Mutating a nanobody against an Rv3235 family protein

A phenylalanine in a loop of the target sat beneath both framework and CDR2 side chains of the starting nanobody (VHH). That target was an Rv3235 family protein from Micrococcaceae, possibly a single domain of it. Every structure and effect described here came from a computed prediction of the complex and its interface, with nothing measured.

Target sequence: MDRIFRRPAVTASERKTVLELSHAVSRAVFEIIAGYRSVGQLAFVMEPECVKKLRAQAILQTGGYTLQPEPGTSHGQVRSLHLWPTLSGAYECSVIVAFKHRVRAVALRIEPWHGRWQITNVEMI

Starting nanobody: DVQLVESGGGLVQPGGSLRLSCAASESLSSIHILAWYRQGPGEQRELVAVIIGETNTKYADSVKGRFTISRDNAKNMVYLLMSNLRPEDTAVYYCNRFLGYPWGQGTQVTVSS

Folding the sequences together gives this model.
């Protein structure tokens, strides 16, 4: 038996797409919570229930999308990003984002959905 | 950081078509997720189209079926083909990495009779 059953190989292109998506979203969720990015921008790549949860959190913390960002004061920098493919074809991701005065963490789950990638869970710490 | 410069805006009548271009300062092949945004008068900037890789696209409901995002990595260009334009499509249009910074000058599209 020379063949081993494997899930489809993770391609460099697939991993790069998920990495770039995770990087972008991890910064954006904190901008949404801070009130200067519309959660609607994440609806392009995020499961509806996850968007709804994030919107509710933003409303509770800052009243929602009501601010214009000042240059340089709101943009986090990704300090580390760890990405793990799962046997189901999803990815788990943990990201450390540095801001001027503090460091924040976010965990993401990214799943294949209809030939695309969709974020199905976001947990900010 | 990649610089992205928008062009191709102008005045067009309702029902007309326009193709916006976005020139990248570096190879686009290293950037997998690109987007077009717009900001209308007195409005917040909104995302209108995203392209992931070469063929995976998503659109805002307000432009779905009328706008097409595409990319040409050989020319380092991103495009937005806009058809059946409406007065509410009037805005400054911006190209960027998905959820990226900074913003360019944008290109003005005005839909008016």
């Amino acid at each position: 038996m020379d063949r081993i059953f494997r899930r489809p190989a993770v391609t460099a292109s697939e991993r790069k797409t998920v990495l770039e998506l995770s990087h972008a979203v991890s910064r954006a969720v904190f901008e949404i919570i801070a009130g200067y990015r519309s959660v609607g921008q994440l609806a392009f790549v995020m499961e509806p229930e996850c968007v709804k949860k994030l919107r509710a959190q933003a409303i509770l913390q800052t009243g929602g999308y009501t601010l214009q960002p000042e240059p340089g004061t709101s943009h986090g920098q990704v300090r580390s990003l760890h990405l793990w493919p799962t046997l189901s074809g999803a990815y788990e991701c943990s990201v450390i984002v540095a801001f001027k005065h503090r460091v924040r963490a976010v965990a993401l789950r990214i799943e294949p959905w209809h030939g695309r990638w969709q974020i199905t869970n976001v947990e900010m710490i | 950081d990649v610089q992205l410069v928008e062009s191709g805006g102008g005045l067009v009548q309702p029902g007309g078509s326009l193709r916006l271009s976005c020139a990248a300062s570096e190879s686009l092949s290293s950037i997998h997720i690109l987007a077009w945004y717009r900001q209308g008068p007195g409005e917040q900037r909104e995302l209108v189209a995203v392209i992931i890789g070469e063929t995976n696209t998503k659109y805002a409901d307000s432009v779905k079926g009328r706008f097409t995002i595409s990319r040409d990595n050989a020319k380092n260009m991103v495009y937005l083909l806009m058809s059946n334009l409406r007065p509410e499509d009037t805005a400054v249009y911006y190209c960027n990495r998905f959820l990226g910074y900074p913003w360019g000058q944008g290109t003005q599209v005005t839909v008016s009779s």

Numbering runs sequentially along each chain, without an antibody scheme. In the starting model, the binder's CDR1 lay along a target helix at Lys16, Thr17, Glu20 and Leu21. CDR2 met the target's Phe44 and Arg116, while CDR3 reached farther along the helix and toward the target's Arg37. Each trial was made on, and compared with, the best design so far, called the incumbent.

Trial 1. Ile33 to His, in CDR1, was checked in silico and looked like an upgrade in predicted binding. Isoleucine had packed against the target's Glu20 and Leu21, with a backbone hydrogen bond to Glu20. Histidine kept that bond and the Leu21 contact, touched the target's Thr17, and added a side-chain hydrogen bond to Glu20. A ring that can both pack and donate a hydrogen bond probably suited this partly polar patch. Elsewhere, binder Asn56 and Tyr101 gained bonds to target Gly115 and Arg27, respectively. The variant became the incumbent.

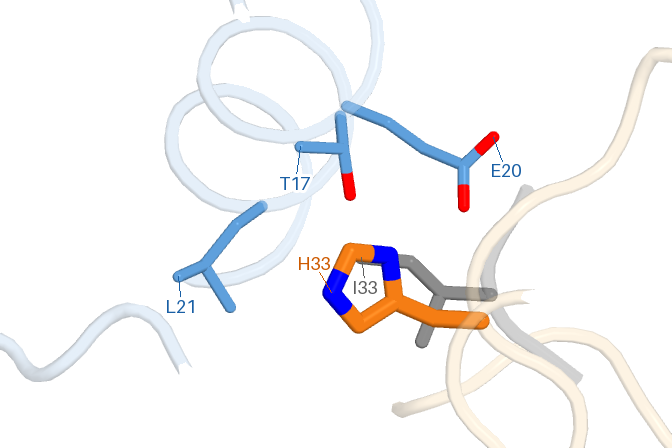
Ile33 to His beside target Thr17, Glu20 and Leu21, with the old side chain gray, the new one orange and target residues blue. In every panel, a dashed line is a polar contact in that particular model; only those that persist from model to model count as bonds in the text.

Trial 2. Ser30 to Pro, in CDR1, against the incumbent: a large predicted advantage to the incumbent. Serine had only grazed the target's Glu20, and proline made no lasting contact. However, the binder's nearby His32 lost its packing on target Thr17 and Glu20, along with its backbone bond to Glu20. Proline restricts the backbone, so it may have bent the loop away from the helix.

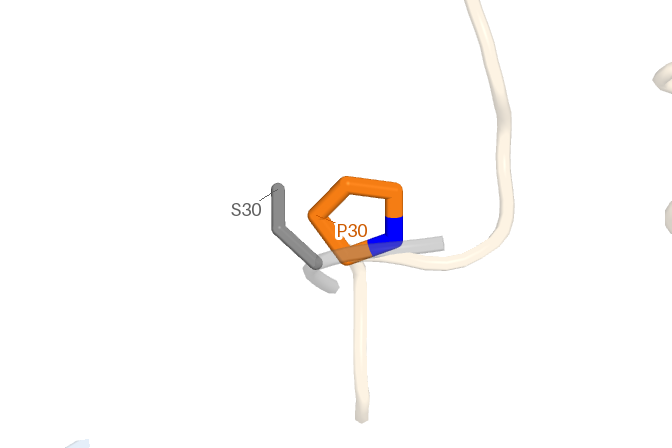
Ser30 to Pro, with no target residue near enough to be drawn.

Trial 3. Asn56 to Glu, in CDR2, appeared to impair predicted binding severely. Asparagine had hydrogen-bonded to the target's Arg116 and to the backbone of Gly115. Glutamate only rested against Arg116, and the binder's Thr57 lost its own backbone bond to that arginine. Opposite charges did not produce a salt bridge here. The short amide, which both donates and accepts hydrogen bonds, probably fitted in a way the longer acid could not.

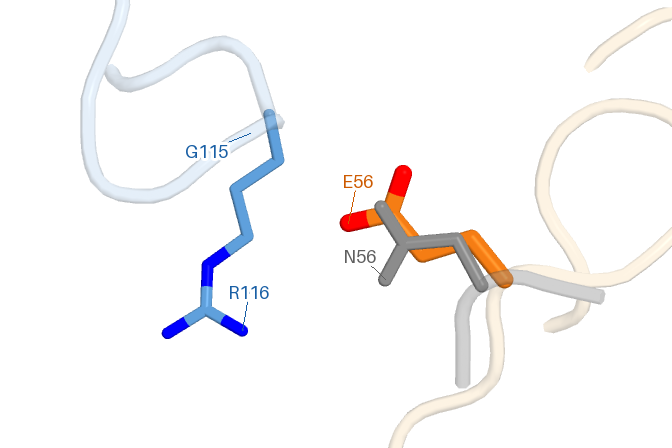
Asn56 to Glu beside target Gly115 and Arg116.

Trial 4. With Leu99 to Glu, in CDR3, the binder was predicted to hold the target far less tightly. Leucine had nestled among the target's Ala24, Val25, Ala28, Arg37 and Leu42, with its backbone bonded to Arg37. The variant could not be placed reliably, so its contacts were unknown. Burying a charge in this largely nonpolar pocket would plausibly be costly.

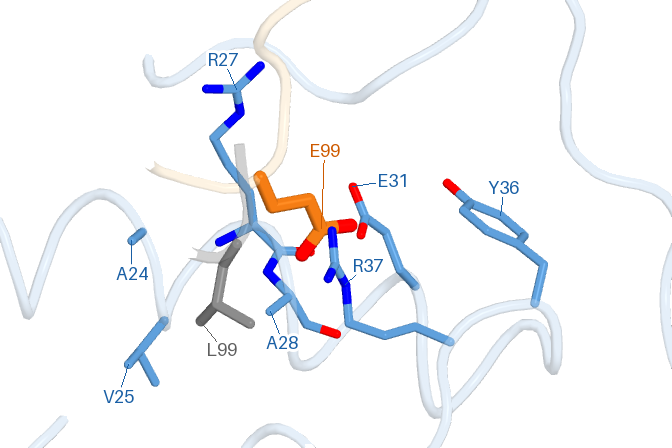
Leu99 to Glu, laid onto the earlier design's pose, near target Ala24, Val25, Ala28 and Arg37.

Trial 5. Modelled next, Leu99 to Ile looked like a major downgrade in binding. Again no trustworthy arrangement of the complex emerged. Isoleucine matches leucine in size and greasiness but branches closer to the backbone. The pocket therefore seemed to select for shape as well as nonpolar character.

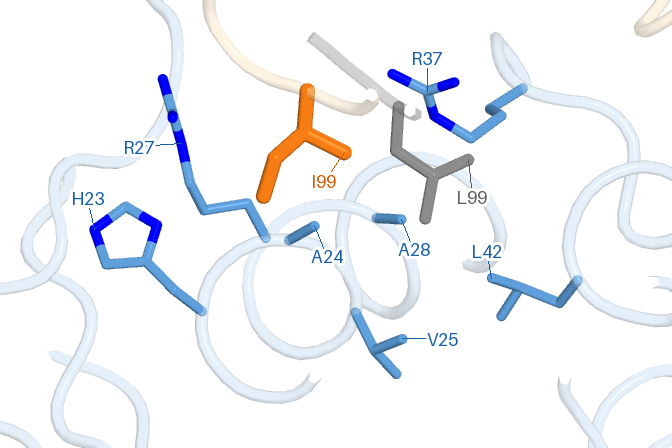
Leu99 to Ile, laid onto the earlier design's pose, near target Ala24, Val25, Ala28 and Leu42.

Trial 6. Setting Tyr101 to Ser, in CDR3, against the incumbent gave the predicted advantage to the incumbent. Tyrosine had packed on the target's Arg27 and His75 and hydrogen-bonded to Arg27 and the Gly76 backbone. Serine kept no stable contact. Although it also carries a hydroxyl, it was probably too short to reach these partners.

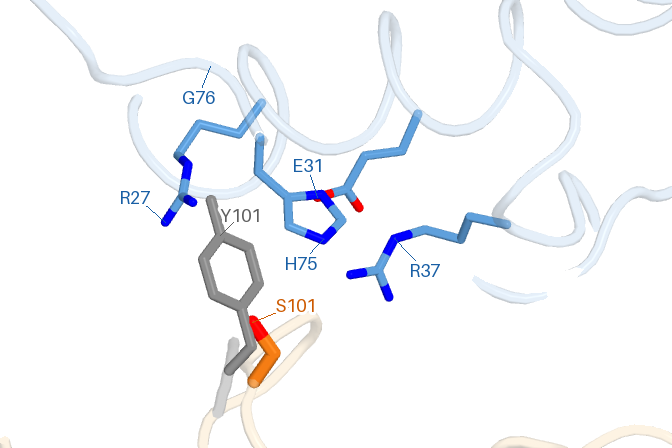
Tyr101 to Ser near target Arg27, His75 and Gly76.

Trial 7. Ile31 to Val in CDR1, together with Tyr59 to Leu in CDR2, appeared to have no real effect on predicted binding. Binder position 31 just brushed the target's Glu20 before and after, and position 59 did the same at the target's Phe44. Such marginal contacts presumably left little to gain or lose. Neither mutation was kept from this trial.

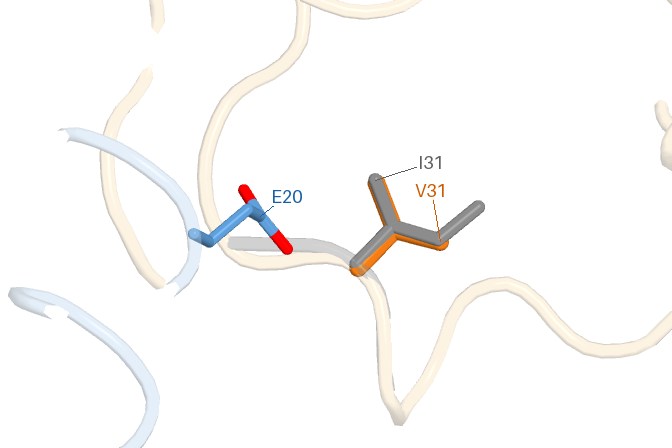
Ile31 to Val beside target Glu20.

Trial 8. With Leu99 to Phe, the binder appeared in the model to bind much less tightly. Leucine's fit against the target's Ala24, Val25, Ala28 and Leu42 gave way to an uncertain placement of the whole nanobody. Phenylalanine is also nonpolar, but its rigid ring was probably too bulky or too flat for the space.

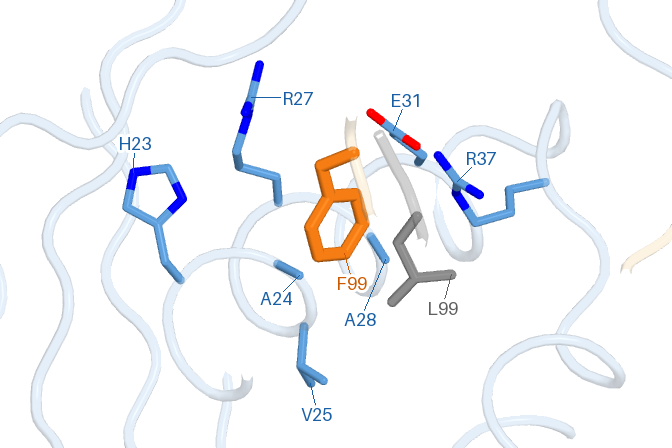
Leu99 to Phe, laid onto the earlier design's pose, near target Ala24, Val25, Ala28 and Arg37.

Trial 9. Thr57 to Ile in CDR2 and Leu99 to Arg in CDR3, checked together in silico, looked like a steep downgrade in predicted binding. Threonine had bonded through its backbone to the target's Arg116, and leucine had filled the pocket. The variant had no dependable pose. A long, charged side chain at 99 was the likelier cause, given the earlier substitutions there, but the two mutations were not separated.

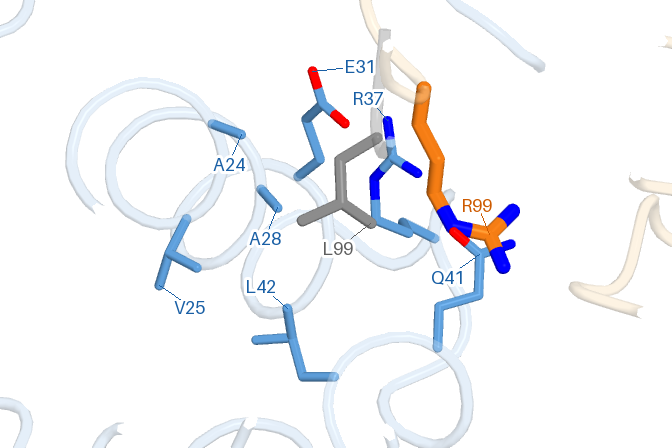
Leu99 to Arg, laid onto the earlier design's pose, near target Val25, Ala28, Arg37 and Leu42.

Trial 10. For Phe98 to Arg, in CDR3, the computed comparison favored the incumbent by a wide margin. Phenylalanine had lain against the target's Leu21 and Val45, whereas the arginine variant could not be positioned with confidence. These nonpolar partners probably needed a ring to cover them and offered nothing to offset a charge.

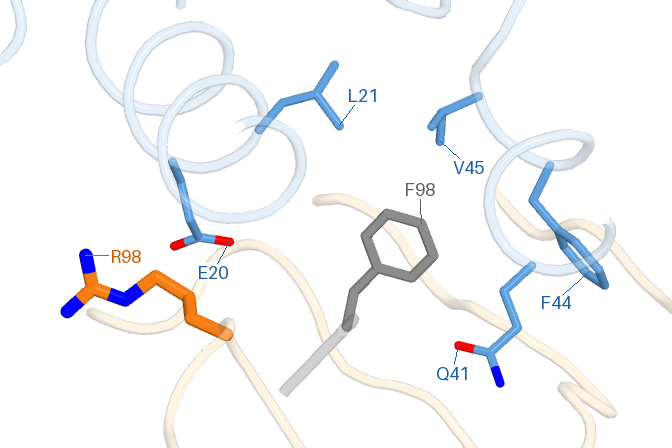
Phe98 to Arg, laid onto the earlier design's pose, near target Leu21, Phe44 and Val45.

Trial 11. His32 to Arg, in CDR1, appeared to improve predicted binding. Histidine had packed on the target's Lys16, Thr17 and Glu20, with a backbone bond to Glu20. Arginine kept that bond and the packing on Lys16 and Glu20, and hydrogen-bonded to Thr17. Its long stem and polar tip may have suited this polar stretch of helix, although no salt bridge to Glu20 was seen. The variant, carrying Arg32 and His33, became the incumbent.

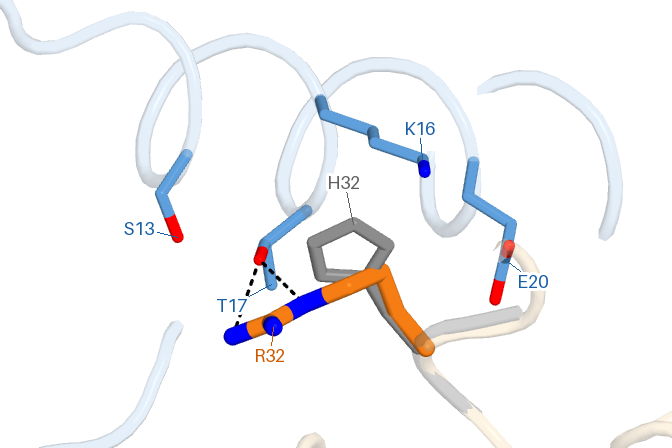
His32 to Arg beside target Ser13, Lys16, Thr17 and Glu20.

Trial 12. With Gly53 to Asp, in CDR2, the binder was expected to bind far less tightly. Glycine had made no regular contact, while aspartate packed on and hydrogen-bonded to the target's Thr17. Meanwhile, binder Arg32 lost its bond to Thr17, and His33 lost both its bonds to target Glu20, bonding to the Thr17 backbone instead. The new contact seemed to come at the expense of a better CDR1 arrangement.

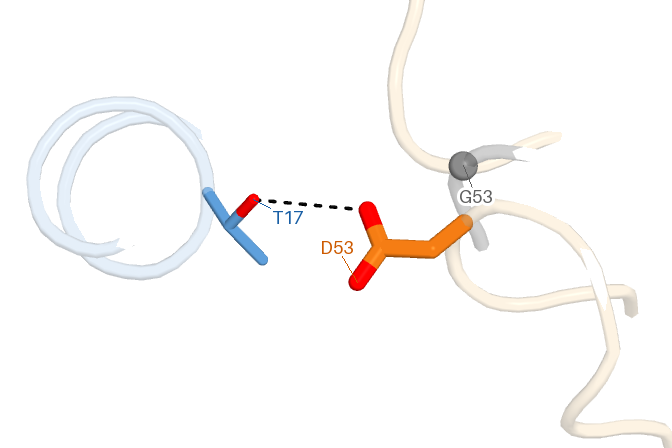
Gly53 to Asp beside target Thr17.

Trial 13. Evaluated computationally, His33 to Arg looked like a large downgrade in binding. Arginine retained only the packing on the target's Leu21, giving up the Thr17 contact and the bonds to Glu20. The binder's Arg32 also lost its hold on target Lys16 and its bonds to Thr17 and Glu20. Despite the nearby acid, position 33 apparently suited a compact side chain better than a long, positive one.

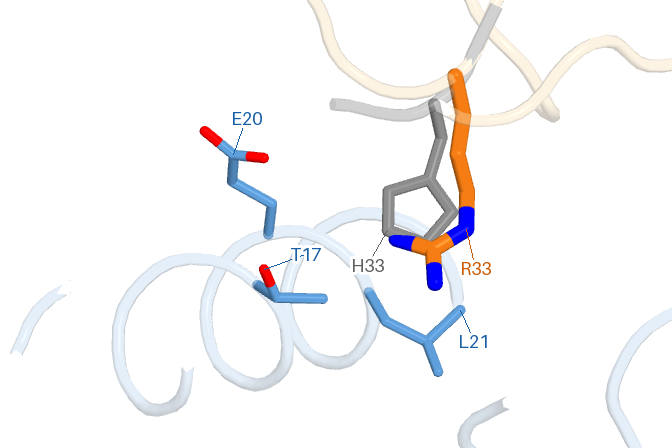
His33 to Arg near target Thr17, Glu20 and Leu21.

Trial 14. Tyr101 to Thr against the incumbent: the predicted advantage lay with the incumbent. Tyrosine had hydrogen-bonded to the target's Arg27 and packed on Arg27 and His75. Threonine only skimmed the target's Arg27 and Arg37. As with serine, a hydroxyl without the ring's reach seemed insufficient.

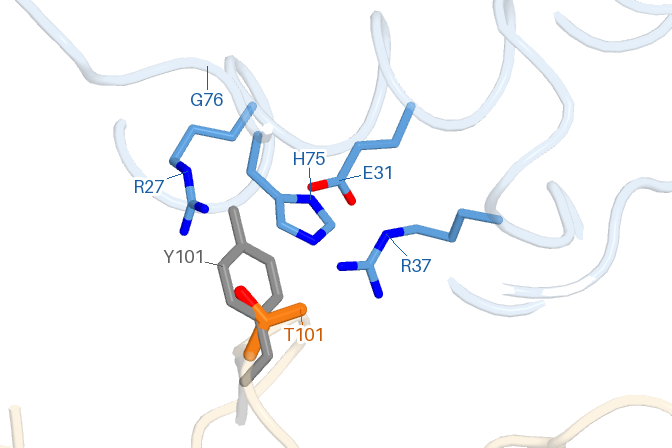
Tyr101 to Thr near target Arg27, Arg37 and His75.

Trial 15. Ser30 to Asp appeared to leave predicted binding essentially unchanged. Serine had been in faint contact with the target's Lys16 and Glu20, and aspartate formed a salt bridge with Lys16. At the edge of an interface, such a pair may do little more than replace interactions with water. The incumbent kept its serine.

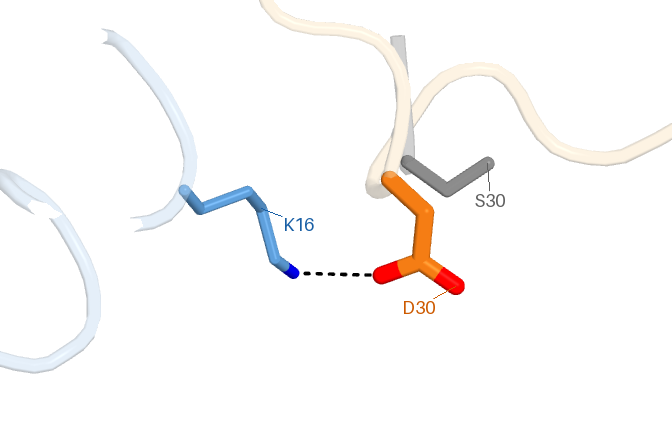
Ser30 to Asp beside target Lys16.

Trial 16. With Ile31 to Val and Phe98 to Tyr together, the binder was predicted to bind more tightly. Valine, like isoleucine, hardly met the target's Glu20. Tyrosine preserved the packing on target Leu21 and Val45 and added a hydrogen bond to the backbone of target Gln41. The binder's Tyr101 also moved from target Arg27 toward Glu31, Arg37 and Glu70. The added hydroxyl was the more plausible source of the gain, since Val31 had been part of a neutral pair in trial 7, but Tyr98 was never tested alone. Both mutations passed into the new incumbent.

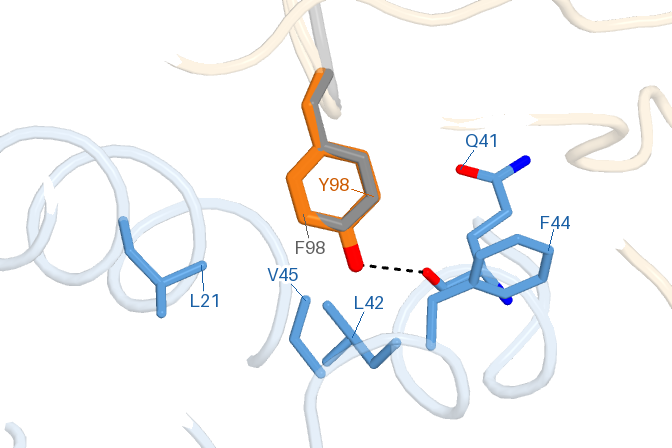
Phe98 to Tyr beside target Leu21, Gln41 and Val45.

Trial 17. Ser30 to Thr with Tyr101 to Asp, checked in silico, looked like a downgrade in predicted binding. Threonine remained peripheral, just reaching the target's Glu20. Tyrosine had hydrogen-bonded to the target's Glu31, Arg37 and Glu70, whereas aspartate lost those bonds and set a negative charge near Glu31. Binder Trp103 also lost its bond to target Glu70. Lost reach and charge repulsion at 101 would explain the result, though a contribution from Thr30 could not be excluded.

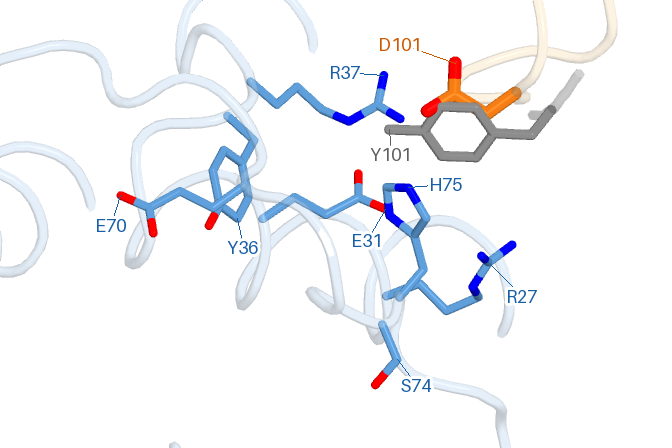
Tyr101 to Asp near target Glu31, Arg37 and Glu70.

Trial 18. Between Asn56 to Lys and the incumbent, the computed advantage went to the incumbent. Lysine still bonded to the backbone of the target's Gly115 and packed against it, but lost asparagine's contacts with the positively charged Arg116. Binder Tyr101 also let go of target Glu70. Since both glutamate and lysine fell short, asparagine's ability to bond to both target residues probably mattered more than charge.

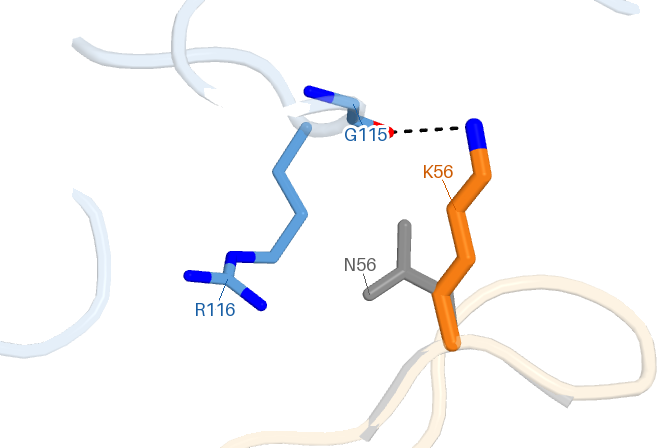
Asn56 to Lys beside target Gly115 and Arg116.

Trial 19. Asn56 to Gly combined with Leu99 to Ile appeared to impair predicted binding greatly. The mutations removed the amide that had linked target Gly115 and Arg116 and reshaped the side chain in the pocket, and no reliable pose resulted. Ile99 alone had done as much in trial 5, so little could be concluded about Gly56.

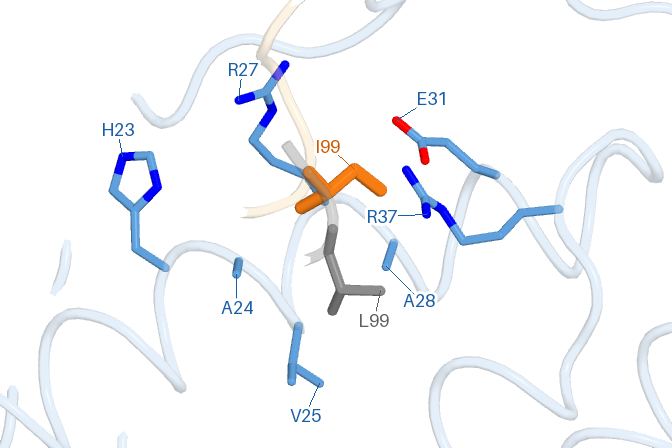
Leu99 to Ile, laid onto the earlier design's pose, near target Ala24, Val25, Ala28 and Arg37.

The best design overall came from trial 16 and carried Ile31 to Val, His32 to Arg, Ile33 to His and Phe98 to Tyr. It was predicted to bind far better than the starting nanobody, with a confidently modelled interface.

Final nanobody: DVQLVESGGGLVQPGGSLRLSCAASESLSSVRHLAWYRQGPGEQRELVAVIIGETNTKYADSVKGRFTISRDNAKNMVYLLMSNLRPEDTAVYYCNRYLGYPWGQGTQVTVSS

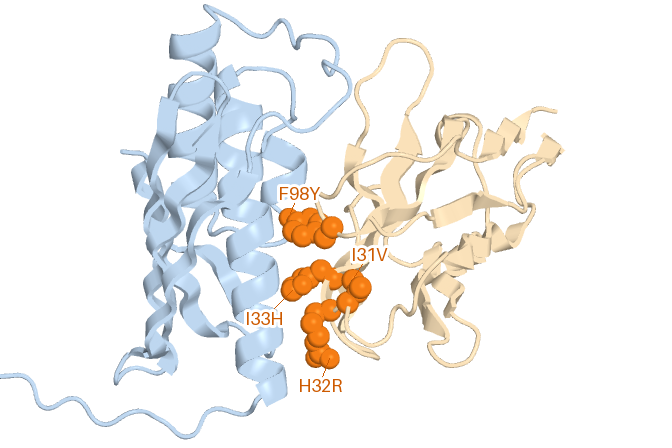
The whole final complex, with the target pale blue, the binder pale orange and side chains that differ from the start as orange spheres.

Taken together, the predictions favored leucine at binder position 99, in the pocket formed by target Ala24, Val25, Ala28 and Leu42. Beside it, they favored an aromatic ring at 98 over target Leu21 and Val45, probably best as a tyrosine bonding to the Gln41 backbone. Along the target's Thr17 and Glu20, the binder's Arg32 and His33 were preferred. So were Asn56, linking target Gly115 and Arg116, and Tyr101, reaching the charged group of target Glu31, Arg37 and Glu70. The binder's Leu47, Val50 and Lys58 covered target Phe44, but were never varied.

The predictions argued against every replacement tried for Leu99, even isoleucine, and against arginine at binder positions 33 and 98, either charge at 56, and short side chains at 101. Proline at 30 and aspartate at 53 were also disfavored, apparently because they disturbed CDR1. A new contact was no guarantee of a gain: the favored designs added hydrogen bonds while preserving the core packing and backbone bonds already in place.